The target is a DUF6883 domain-containing protein from Cytophagales.

Target sequence: MRLPPPYLITESKLTGYLLKFRDQDDKSNYLGQAGYTLDNWELLLADLLRLVETNDAVLDKPSVYGQSYQVIGELTGPTGRKLSVKTIWMLDIDEEKTKFITLYPNK

Starting nanobody, numbered sequentially along the chain: QLQLVESGGGLVQAGGSMRLSCAASGSIINSYMGWHRQAPGKQRELVAAISPSGIYYDDSVKGRFTISRDNTKNTVYLQMNSLKVEDTAVYYCARIGRLGEFLRIYWGQGTQVTVSS

Predicted starting complex, target first:
């Protein structure tokens, strides 16, 4: 099943969360292995949007605010290194928008 | 309204060169501009991008393709050298814009590049 467009990601998710160093649940060192940094955050945006558009989704967890889904795919970063990632998206109860939540390494 | 118009595509022999242009209806200063391509039956892939923070090339085109921009003409170029049959695709220009708190990618209509052997 493909998640329906539009696919929504905020700039703060990219620059204030994924690519910003954090003491806990840091994503920036992992993404940095493939060359994603604050200076090139637009590449991560484009790659995440391609990932959700081109890979099937699997139901993750139900919630009172919407359905969360996993979309597993590959990011090829600016260095050419490939990361297999599990991305988490929320399909709004109205089912008119698909919102990016987070990502994890897909081990 | 933001519009992107690609031009410069066509038929070329393998080993040849071609230059694509993408004219934007507004300023491209401080903007992400990218070239993507889609071959028949394949997924659209990022080929090259230019932003204030730098330039990116996919490994399959590195050393053969060059992205550049002219801010006075609001135009982005893709110079393609040493073309191969596998470079055959529709090439799309892309720009990142904002709609409220969310980011959007805007696409041109595309220009066909066909490389014959």
């Amino acid at each position: 099943m493909r998640l329906p467009p539009p696919y929504l990601i905020t700039e703060s998710k990219l620059t204030g969360y994924l690519l910003k160093f954090r003491d806990q649940d840091d994503k920036s060192n992992y993404l940095g292995q493939a060359g994603y940094t604050l200076d090139n955050w637009e590449l991560l945006l484009a790659d995440l949007l391609r990932l959700v558009e081109t890979n099937d989704a699997v139901l993750d967890k139900p919630s009172v605010y919407g359905q969360s889904y996993q979309v597993i795919g590959e990011l090829t970063g600016p260095t050419g290194r490939k990361l297999s990632v599990k991305t988490i998206w929320m399909l709004d109860i109205d089912e008119e928008k698909t919102k990016f939540i987070t990502l994890y390494p897909n081990k | 309204q933001l519009q992107l118009v690609e031009s410069g595509g066509g038929l070329v022999q393998a080993g040849g060169s071609m230059r694509l242009s993408c004219a934007a209806s507004g300023s491209i200063i401080n903007s992400y501009m990218g070239w993507h391509r889609q071959a028949p039956g394949k997924q659209r892939e990022l080929v090259a991008a230019i932003s204030p923070s730098g330039i990116y090339y996919d490994d399959s085109v590195k050393g053969r393709f060059t992205i550049s921009r002219d801010n006075t003409k609001n135009t982005v170029y893709l110079q393609m050298n040493s073309l191969k049959v596998e470079d055959t695709a529709v090439y799309y220009c892309a720009r990142i814009g904002r709609l409220g708190e969310f980011l959007r990618i805007y696409w041109g209509q595309g220009t066909q590049v066909t490389v014959s052997s």

Every structure and outcome here is computed, so the verdicts reflect predictions and not measured affinities.

## Variant 1: I105L

We begin in the nanobody's CDR3 loop with I105L, which is predicted to strengthen binding greatly. Isoleucine rests against the target's helical residues Ala46 and Leu49, and leucine touches the same pair. Elsewhere, binder Tyr32 reaches target Ala46, binder Leu99 meets target Leu8, and framework Trp107 hydrogen-bonds to target Glu53, while binder Glu101 leaves target Thr10. Moving the side chain's branch away from the backbone may let the whole nanobody settle better. This variant becomes the parent, the design we build on and compare against.

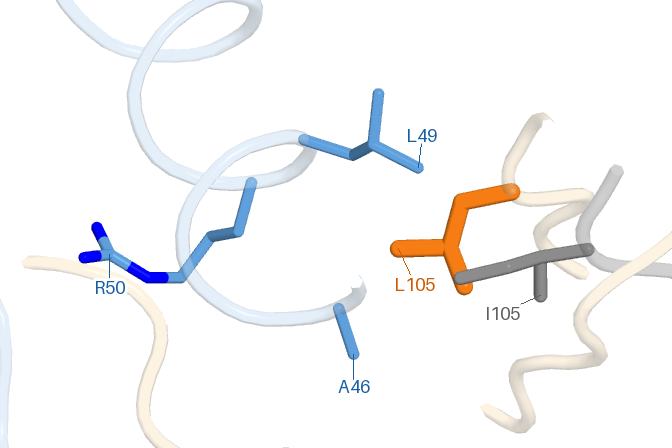
I105L beside target Ala46, Leu49 and Arg50, with the old side chain gray, the new one orange and target residues blue. Dashes in these pictures mark polar contacts in a single prediction; the text follows the consensus of the predictions, so the two can differ.

## Variant 2: R98N

With R98N, also in CDR3, predicted binding is much weaker. The parent's Arg98 forms a salt bridge with target Glu11, whereas the shorter, neutral asparagine finds no lasting partner. Binder Phe102 also loses touch with target Ile9. A hydrogen bond appears between binder Ser53 and target Glu42, but it seems a poor exchange for the charge pair. We keep arginine.

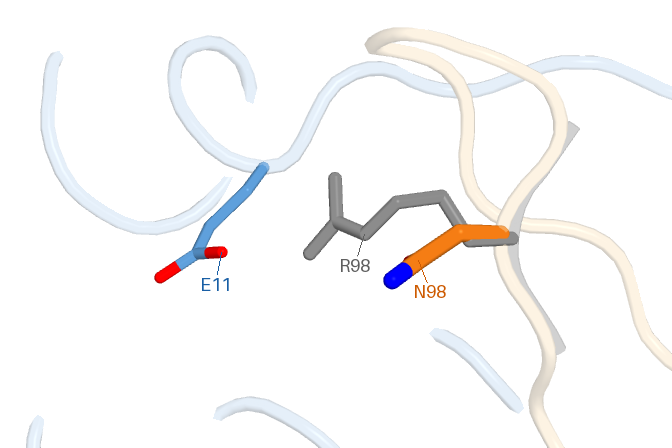
R98N shown with target Glu11.

## Variant 3: L105E

The replacement L105E is predicted to impair binding severely. Leucine lies against target Ala46 and Leu49, but with glutamate the nanobody cannot be placed reliably, so we have no new contacts to read. A likely reason is the cost of pulling a charged group out of water and onto a nonpolar patch. Leu105 stays.

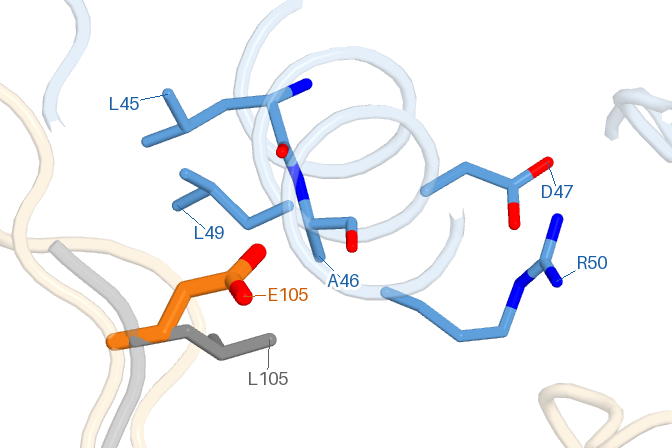
L105E laid onto the parent's pose, among target Leu45, Ala46, Asp47, Leu49 and Arg50.

## Variant 4: R104S

One residue back along CDR3, R104S is predicted to improve binding. Arginine leans on target Leu8; serine gives that up and hydrogen-bonds to the backbone of target Tyr7. Binder Ser53 also gains a hydrogen bond to target Glu42. Notice that the neighbouring binder residue, Leu103, already pairs backbone to backbone with target Ile9. A short hydroxyl side chain plausibly adds another fastening to that same strand. We carry Ser104 forward.

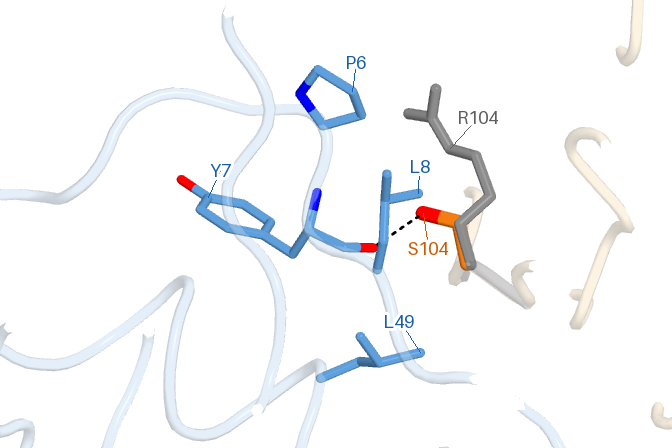
R104S near target Pro6, Tyr7, Leu8 and Leu49.

## Variant 5: S51F

Now we move to CDR2 for S51F, and the modelled interface improves. Serine only grazes target Glu42, while phenylalanine spreads across Asn40, Glu42 and Leu43, at the start of a target helix. The ring probably fills space that serine leaves empty, and even a glutamate offers carbon atoms to rest on. The hydrogen bond from binder Ser53 to target Glu42 disappears, apparently an affordable loss. Phe51 joins the parent.

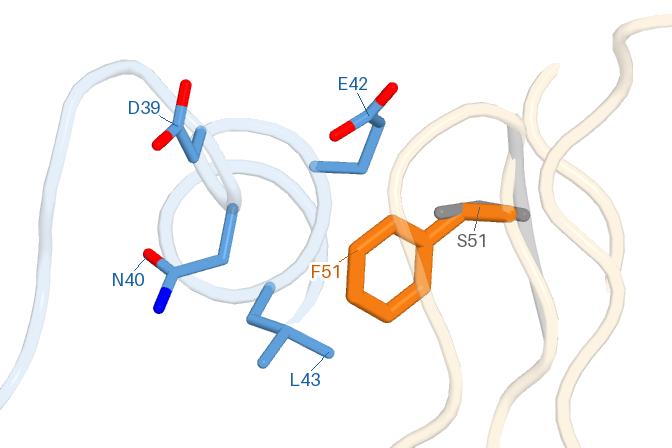
S51F alongside target Asp39, Asn40, Glu42 and Leu43.

## Variant 6: Y32H

In CDR1, Y32H is predicted to weaken binding sharply. The parent's tyrosine sits against target Glu42 and Ala46, a helical turn apart. With histidine, no trustworthy arrangement of the complex emerges. Its smaller, more polar ring may cover that surface poorly, though we have no contacts to check this against. The parent is unchanged.

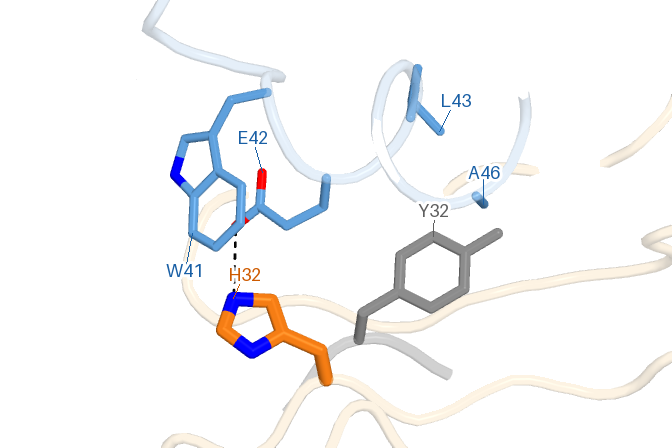
Y32H with target Trp41, Glu42, Leu43 and Ala46.

## Variant 7: L105M

Back in CDR3, L105M leaves predicted binding about the same. Methionine covers target Ala46 and Leu49 just as leucine does, and a new salt bridge from framework Arg44 to target Glu53 brings no clear net benefit. Both side chains are nonpolar and, unlike isoleucine, unbranched next to the backbone, which may be what this spot prefers. We stay with leucine.

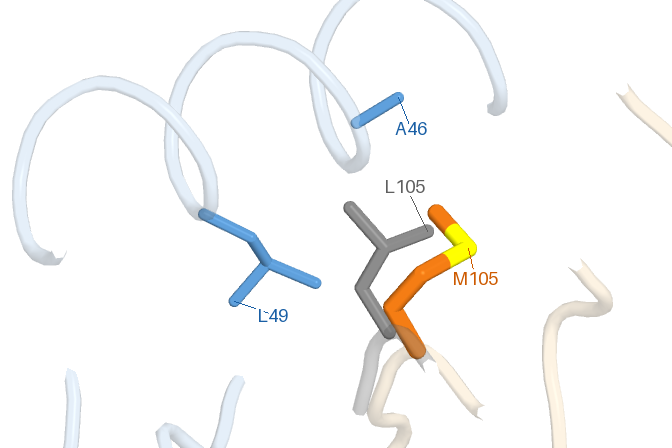
L105M facing target Ala46 and Leu49.

## Variant 8: Y56L

The CDR2 replacement Y56L makes little difference to predicted binding. Tyrosine contacts target Leu43 and the loop residue Pro78, and leucine reaches both as well. That suggests the job here is to supply nonpolar surface, with no special need for a ring or a hydroxyl. The parent retains Tyr56.

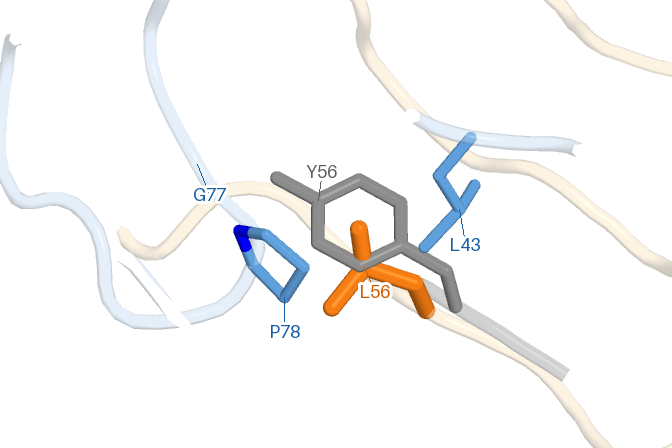
Y56L next to target Leu43, Gly77 and Pro78.

## Variant 9: F102W

With F102W in CDR3, predicted binding again holds steady. Phenylalanine lies across target Leu8, Ile9, Thr10 and Lys99. Tryptophan keeps those partners, and binder Glu101 picks up a contact with target Thr10. There seems to be room for the larger ring, but little to gain from it, so Phe102 remains.

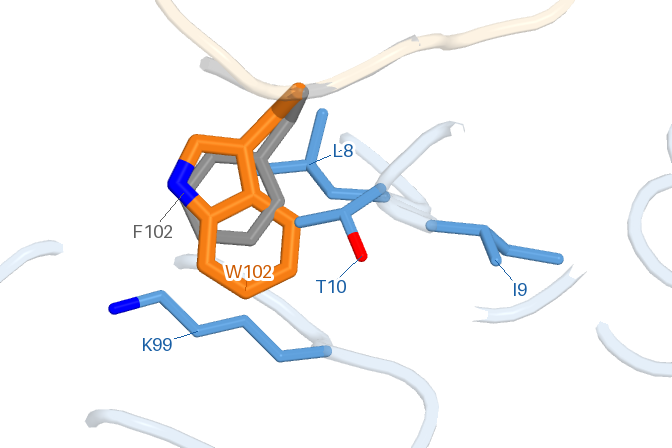
F102W against target Leu8, Ile9, Thr10 and Lys99.

## Variant 10: Y32R

We return to CDR1 with Y32R, and the modelled interface deteriorates badly. Arginine makes a salt bridge with target Glu42 and touches target Trp41, which sounds attractive. But tyrosine's contact with target Ala46 is gone, and binder Phe51 loses target Asn40. The likely lesson is that a charge pair here cannot substitute for a broad ring lying along the helix. We leave this replacement behind.

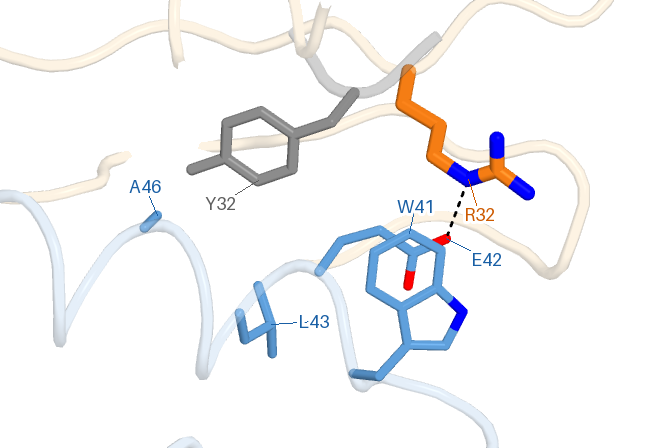
Y32R among target Trp41, Glu42, Leu43 and Ala46.

## Variant 11: F51N

F51N, in CDR2, is predicted to impair binding greatly. Asparagine hydrogen-bonds to target Glu42 and the backbone of target Asp39, but lacks the ring's contacts with target Asn40 and Leu43. Other residues shift too. Binder Ser53 and Ile96 gain contacts with target Asp39 and Trp41, respectively, while binder Tyr32 leaves target Ala46 and binder Ser104 loses its bond to target Tyr7. The new polar interactions apparently cannot make up for the lost coverage and altered fit. We keep Phe51.

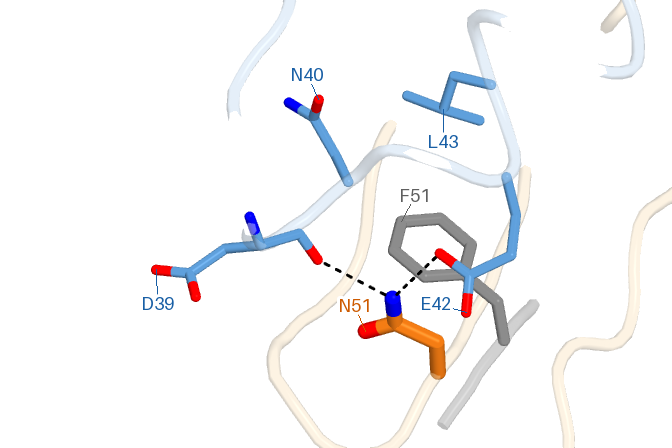
F51N beside target Asp39, Asn40, Glu42 and Leu43.

## Variant 12: F102T

For F102T in CDR3, predicted binding is far weaker. Threonine still touches target Leu8, but no longer reaches Ile9, Thr10 or Lys99. Binder Leu99 also comes away from target Leu8, and binder Ser104 loses its bond to target Tyr7. Since tryptophan is tolerated here, a large ring probably helps hold the surrounding loop against the target strand. Phenylalanine stays.

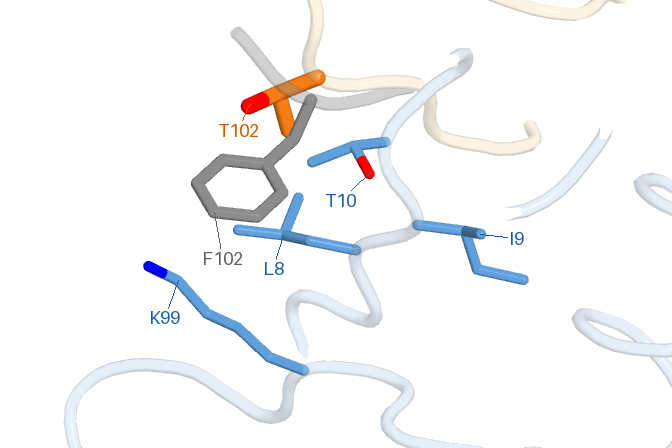
F102T with target Leu8, Ile9, Thr10 and Lys99.

## Variant 13: Y32F

The CDR1 replacement Y32F is predicted to strengthen binding. Only a hydroxyl is removed, and the ring keeps target Glu42 and Ala46 while adding Leu43. Without a polar tip to accommodate, it may nestle closer to that leucine. A preference for a nonpolar ring would also fit the histidine and arginine results. This variant is our new parent.

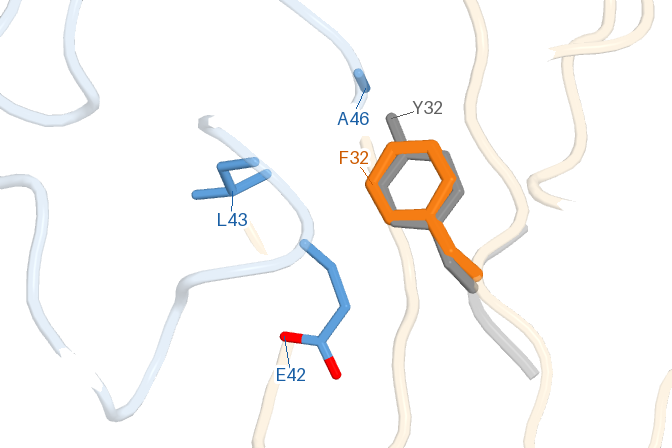
Y32F alongside target Glu42, Leu43 and Ala46.

## Variant 14: S104W

With S104W in CDR3, the modelled interface deteriorates sharply. Tryptophan rests on target Leu8, and serine's hydrogen bond to the target Tyr7 backbone is lost. Binder Leu99 leaves target Pro6 and Leu8, and binder Phe102 leaves target Ile9. Although binder Glu101 gains a contact with target Thr10 and a backbone hydrogen bond with target Glu11, the bulky ring appears to push the loop into a poorer fit. We retain serine.

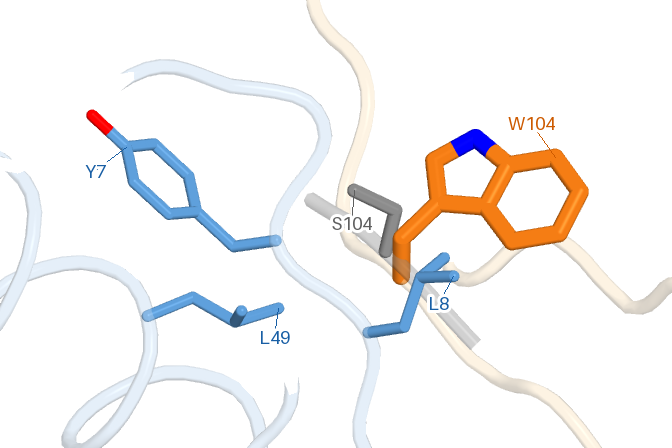
S104W near target Tyr7, Leu8 and Leu49.

## Variant 15: S104G

At the same position, S104G is predicted to weaken binding. Glycine merely brushes target Tyr7 and Leu49 and has no hydroxyl to offer the Tyr7 backbone. Binder Leu99 also loses target Pro6. So small size alone seems insufficient: serine's hydrogen bond probably matters, and glycine's flexibility may add a cost. The parent stands.

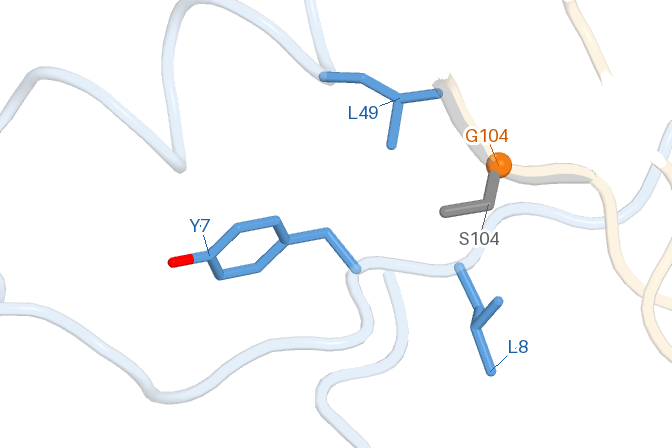
S104G shown with target Tyr7, Leu8 and Leu49.

## Variant 16: S104D

S104D makes predicted binding much weaker. Aspartate loses the bond to target Tyr7 and puts a negative charge near target Glu53, where repulsion is likely. Binder Leu99 separates from target Pro6 and Leu8, and binder Ile96 trades target Glu42 for Ala46. A short polar side chain apparently suits this spot poorly when it is acidic. Ser104 remains.

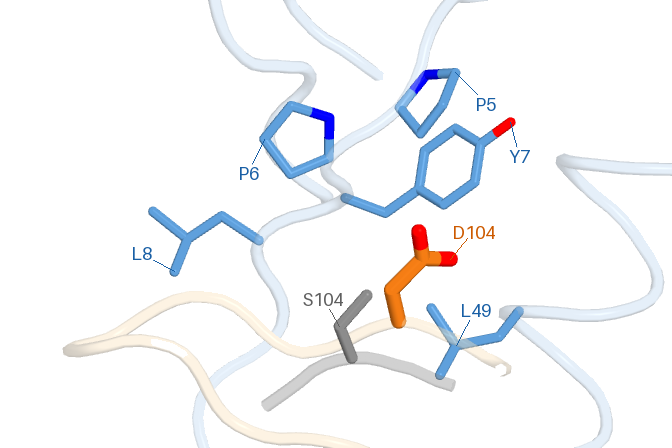
S104D among target Pro5, Pro6, Tyr7, Leu8 and Leu49.

## The resulting design

The best design is variant 13, which combines I105L, R104S, S51F and Y32F. Its predicted binding is much stronger than the starting nanobody's, and its interface is modelled with confidence.

Final sequence: QLQLVESGGGLVQAGGSMRLSCAASGSIINSFMGWHRQAPGKQRELVAAIFPSGIYYDDSVKGRFTISRDNTKNTVYLQMNSLKVEDTAVYYCARIGRLGEFLSLYWGQGTQVTVSS

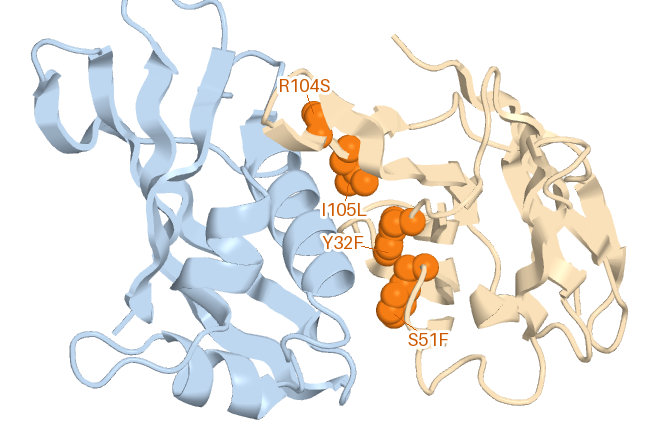
The whole final complex, with the target pale blue, the binder pale orange and side chains that differ from the start as orange spheres.

So what does this target want? Along its helix, from Glu42 to Leu49, the predictions favor nonpolar coverage: phenylalanine at binder positions 32 and 51, and leucine or methionine at 105. Binder position 56 accepts tyrosine or leucine against target Leu43 and Pro78.

Along the target strand from Tyr7 to Ile9, they favor a closely fitted CDR3, with a large aromatic at 102, backbone pairing through Leu103, and serine at 104 to bond with the target backbone. Just beyond that strand, they favor keeping binder Arg98 paired with target Glu11.

The replacements to avoid, by these predictions, are those that put polar or charged groups at binder positions 32, 51 or 105, even when a new hydrogen bond or salt bridge results. The same goes for giving up the ring at 102 or the salt bridge at 98, and for placing bulk, charge or glycine at 104.